The target is a NIPSNAP domain-containing protein, or possibly one domain of it. Its binding site combines a helical surface, where alanines and leucines are bordered by polar side chains, with a loop carrying a tyrosine.

Target sequence: MITCHLKYVIDPYQLPAFEAYGKLWIDLVNRMGGVHHGYFLPSEGANNIAYALFSFESLAAYEQYRTASQTDPECIAAFALAEQQRFILSYERSFLRPMLG

The starting design was a helical minibinder of 89 residues: GLSEGERARRAKRKEELAERFAKALKKRTTKSEESIAVMALAVYGAAATDDPDEREKNIKILGIFGFSRKQYEDLVKDNSDIAAEAKAN

Each round made replacements in the current lead, the best binder so far. All structures and binding effects here were predicted by computation, not measured in a laboratory.

## Round 1: positions 38 and 54

First came V38→Q/E54→H, and predicted binding worsened sharply. Binder V38 had rested against target A20, L24 and L81, and binder E54 against target Q84. The variant could not be placed reliably. A polar glutamine probably suited that hydrophobic patch poorly, though both replacements may have contributed.

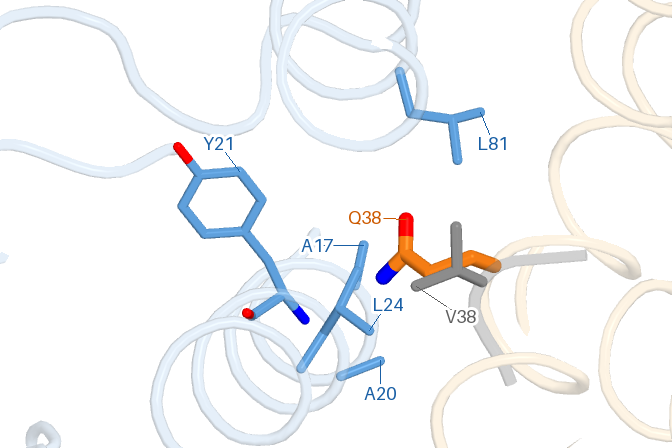
V38→Q, with the old side chain gray, the new one orange, and target A20, L24 and L81 among the blue residues. Dashes in these pictures mark polar contacts in a single prediction; the discussion ignores those that don't recur across predictions.

## Round 2: positions 34 and 38

According to the prediction, E34→K/V38→K bound far worse than the current lead. Binder E34 had sat near the similarly charged target D27, which might welcome a lysine. However, the other lysine faced hydrophobic surface, a likely reason that no dependable binding arrangement emerged.

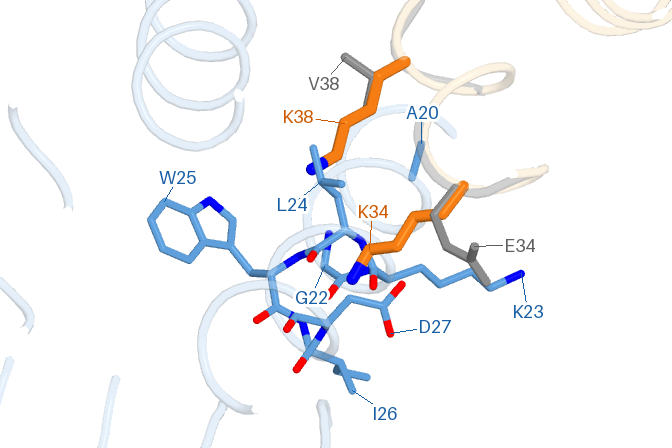
E34→K/V38→K overlaid on the earlier design's pose, near target A20, K23, L24 and D27.

## Round 3: positions 4 and 42

E4→V/A42→E left the binder's modelled hold much looser. Binder E4 had only grazed target Y13, as binder A42 had target L81 and Q85. The variant's placement was uncertain, and those faint contacts explained little. Perhaps position 42 could not accommodate a larger, charged residue.

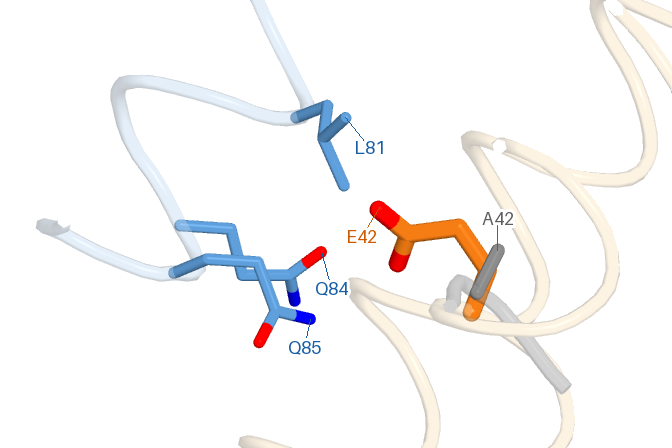
A42→E beside target L81, Q84 and Q85.

## Round 4: positions 38 and 54

For V38→K/E54→D, predicted binding was far lower. Aspartate kept the negative charge at binder position 54, whereas lysine again put a charge where valine had met the target's leucines. With no trustworthy complex to inspect, the lysine was only the likelier cause.

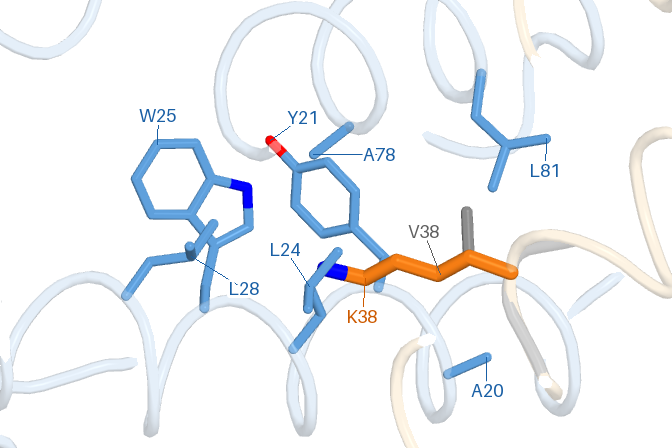
V38→K overlaid on the earlier design's pose, near target A20, L24 and L81.

## Round 5: positions 21 and 28

Next came F21→L/R28→K, and predicted binding improved. Neither position, both in the binder's first helix, made lasting contact with the target before or after, so contacts did not explain the gain. Both replacements were carried forward in the current lead.

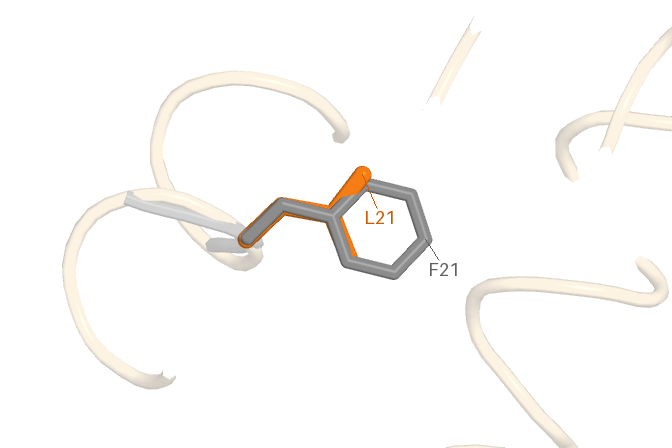
F21→L, with no target residue close enough to draw.

## Round 6: positions 8 and 45

The prediction had A8→R/G45→S binding worse than the current lead. Binder R8 lay against target Y13 as alanine had. Binder S45 hydrogen-bonded to target Q85, which glycine had only brushed, and binder V38 regained a lapsed contact with target A20. The added contacts offered no explanation for the decline.

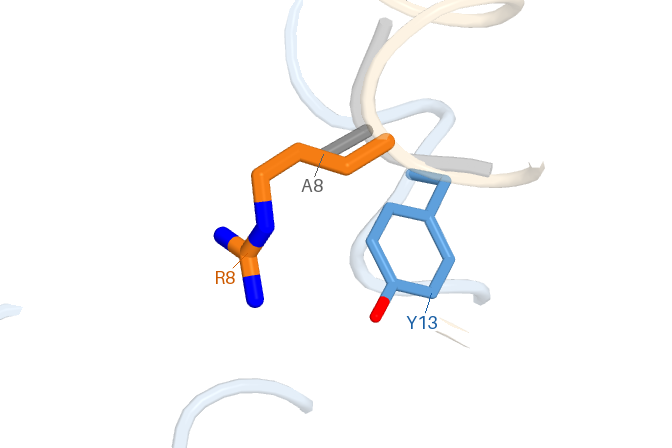
A8→R beside target Y13.

## Round 7: positions 11 and 57

A11→Y/K57→H loosened the binder's predicted hold. Binder Y11 reached target Q14 as well as the original partner, Y13. Binder H57 stayed against target Q84 and added a hydrogen bond to the target's A80 backbone. Fitting the rings may have cost more than these contacts returned.

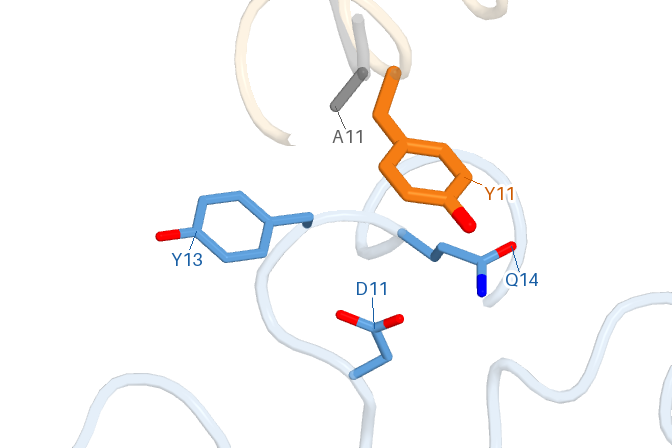
A11→Y beside target D11, Y13 and Q14.

## Round 8: positions 34 and 38

For E34→W/V38→W, computed binding was far lower. Both original residues had leaned on target L24 from the binder's second helix, and the variant found no convincing placement. Tryptophan is largely hydrophobic, so excess bulk was a plausible problem.

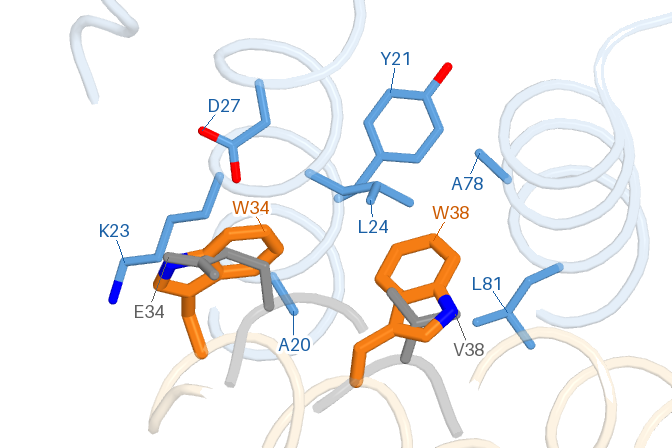
E34→W/V38→W near target A20, K23, L24, D27 and L81.

## Round 9: positions 34 and 35

This round brought E34→P/S35→A, and predicted binding improved. Binder P34 kept glutamate's contacts with target K23 and L24 while removing a negative charge near target D27. Binder A35 gave up serine's hydrogen bond to target E74, and binder V38 settled against target A20.

Reduced repulsion may have helped, and proline often suits the beginning of a helix. The pair joined the current lead.

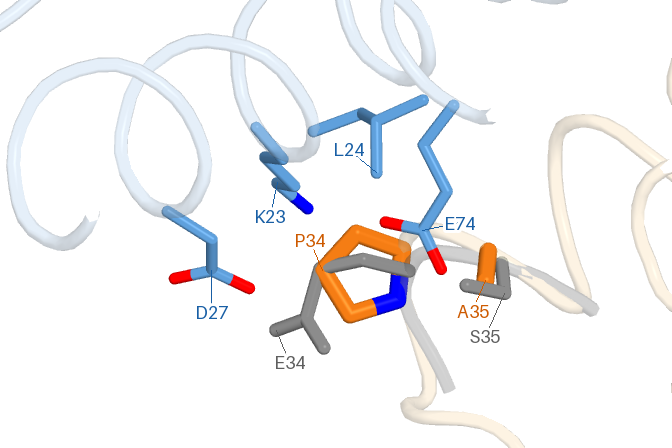
E34→P/S35→A beside target K23, L24, D27 and E74.

## Round 10: positions 23 and 34

According to the prediction, K23→R/P34→S bound worse than the current lead. Binder position 23 had no stable target contact either way. Binder S34 still met target K23 and L24, and added a hydrogen bond to target D27. Proline's rigidity may have been worth more, though the arginine could also have mattered.

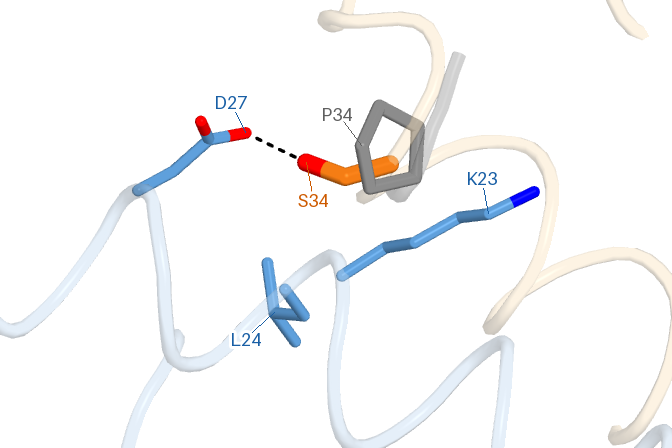
P34→S beside target K23, L24 and D27.

## Round 11: positions 11 and 61

A11→V/I61→L left the modelled grip much looser. Binder V11 retained target Y13 and added P16, while binder L61 retained target A80 and L81 and added A77. These contacts did not account for the loss, although a mismatch in shape was possible.

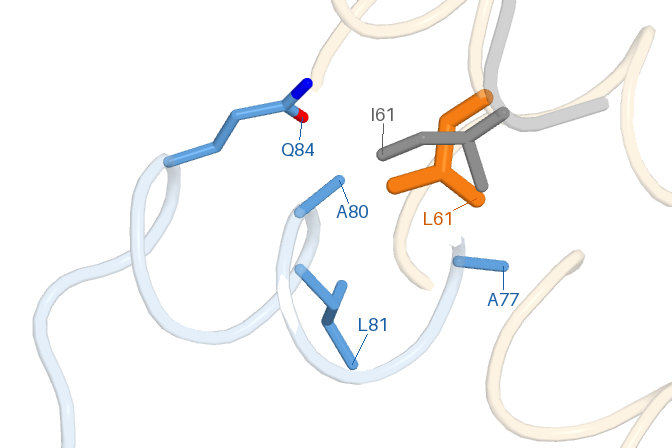
I61→L beside target A77, A80, L81 and Q84.

## Round 12: positions 4 and 7

For E4→D/R7→L, predicted binding was about steady. Binder D4 turned a glancing contact with target Y13 into a hydrogen bond, and binder L7 rested on that tyrosine as arginine had. This end of the helix seemed tolerant, but neither replacement was kept.

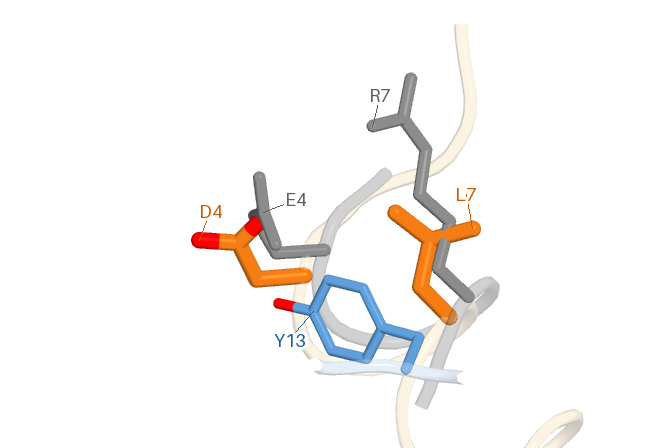
E4→D/R7→L beside target Y13.

## Round 13: positions 18 and 64

Then came A18→V/I64→G, and predicted binding improved. Binder position 18 made no persistent target contact in either form. Binder I64 had pressed against target P73 and A77, which glycine hardly reached.

Elsewhere, binder K31 gained a salt bridge to target E74, binder I61 met target A77, and binder F65 met target L24, while binder K14 lost its hydrogen bond to target Q14. Removing bulk may have let the helices settle differently, but the valine's share was unknown. Both replacements entered the current lead.

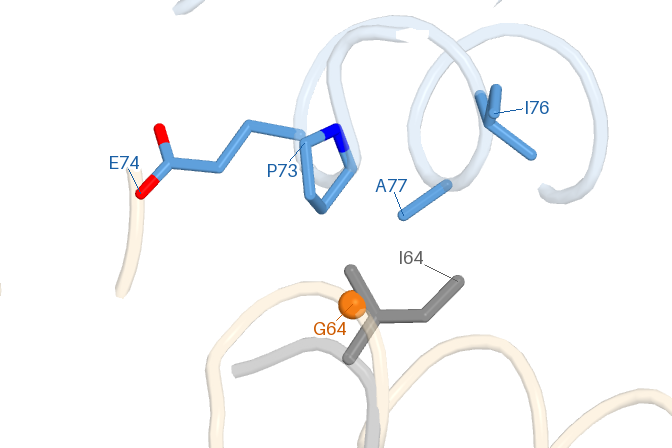
I64→G beside target P73, E74, I76 and A77.

## Round 14: positions 4 and 35

The E4→A/A35→D variant was predicted to bind worse than the current lead. Binder position 4 still only skimmed target Y13. Binder A35 had lightly touched target L24, whereas aspartate put a negative charge near target E74, suggesting repulsion. Binder P34 also lost contact with target L24.

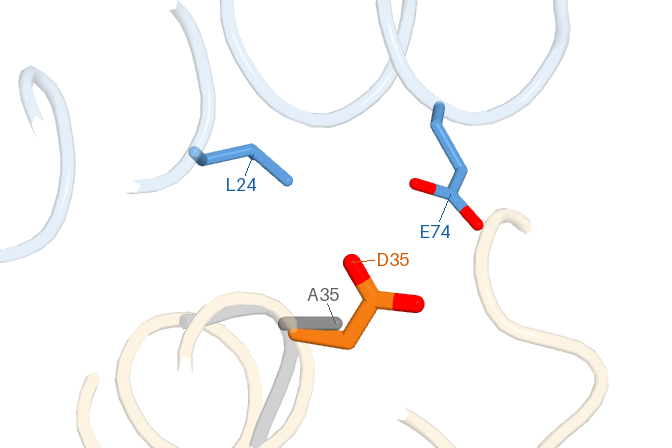
A35→D beside target L24 and E74.

## Round 15: positions 14 and 64

K14→H/G64→H left the predicted hold roughly as it was. Binder position 14 lost its hydrogen bond to target Q85, while binder H64 lay against target P73, I76 and A77, where glycine had offered little. Loss and gain may have cancelled, and the current lead stayed unchanged.

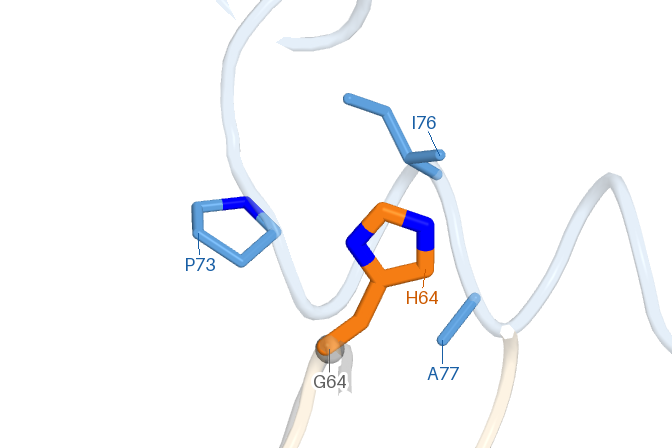
G64→H beside target P73, I76 and A77.

## Round 16: positions 4 and 65

For E4→L/F65→A, computed binding was far lower. Binder L4 made fuller contact with target Y13. Binder F65 had spanned target L24, E74 and A77, but alanine scarcely reached A77, and the salt bridge from binder K31 to target E74 vanished. Losing the aromatic ring was the likelier cause.

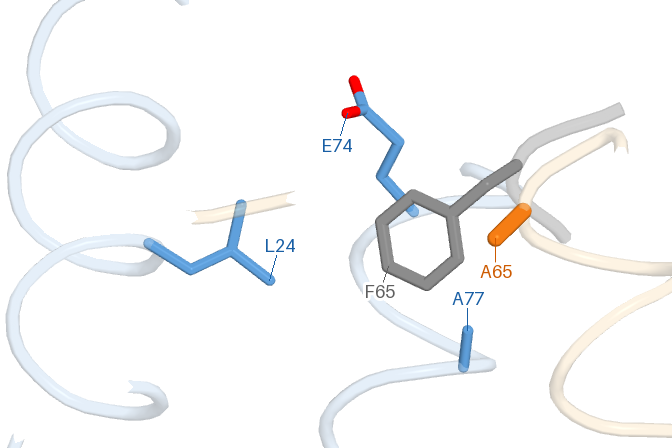
F65→A beside target L24, E74 and A77.

## Round 17: positions 4 and 41

Here the replacements were E4→N/L41→Y, and predicted binding held about level. Binder N4 hydrogen-bonded to target Y13, which glutamate had only grazed. Binder Y41 preserved leucine's contacts with target A17, L81 and Q85, reached target A20, and added a hydrogen bond to the A17 backbone. Burying polar groups may have offset the new bonds, and the pair was not kept.

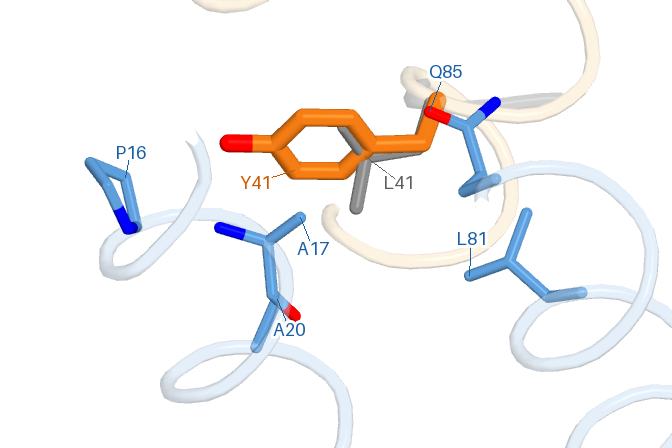
L41→Y beside target A17, A20, L81 and Q85.

## What the predictions favor

The best design came from round 13 and carried F21→L/R28→K, E34→P/S35→A and A18→V/I64→G. It was predicted to bind far better than the start, with a confidently modelled interface.

Final sequence: GLSEGERARRAKRKEELVERLAKALKKKTTKSEPAIAVMALAVYGAAATDDPDEREKNIKILGGFGFSRKQYEDLVKDNSDIAAEAKAN

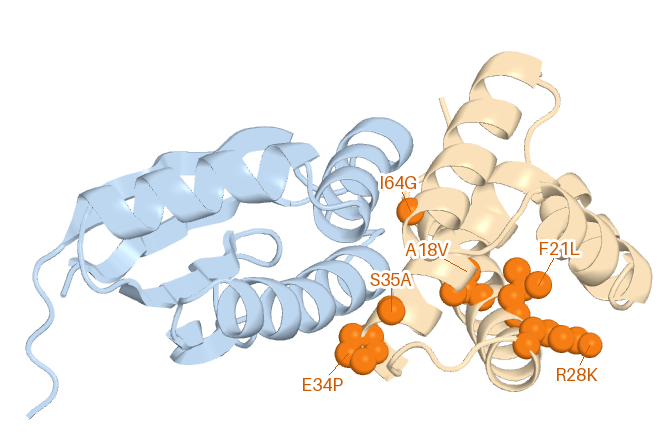
The final complex, with the target pale blue, the binder pale orange and side chains that differ from the start as orange spheres.

The predictions favored a closely fitted hydrophobic center. Compact binder V38 covered target A20, L24 and L81, and aromatic binder F65 covered target L24, E74 and A77. Branched binder I61 met target A77, A80 and L81, while binder L41 met target A17 and L81 at a spot that also appeared to accept tyrosine.

Around that center, binder R7 and the small A8 and A11 lay against target Y13. Positive binder residues R7 and K31 paired with target D11 and E74 respectively. Binder K14 and the L41 backbone hydrogen-bonded to target Q85, and binder E54 and K57 met target Q84. The favored design also had proline at 34, alanine at 35 and glycine at 64, although histidine at 64 was tolerated in one pairing.

Because replacements came in pairs, preferences at single positions remain inferences. The predictions argued against polar, charged or bulky residues at binder position 38, glutamate at 42, a small residue at 65, and negative charge near target D27 or E74. They favored good fit and compatible charge over simply adding contacts.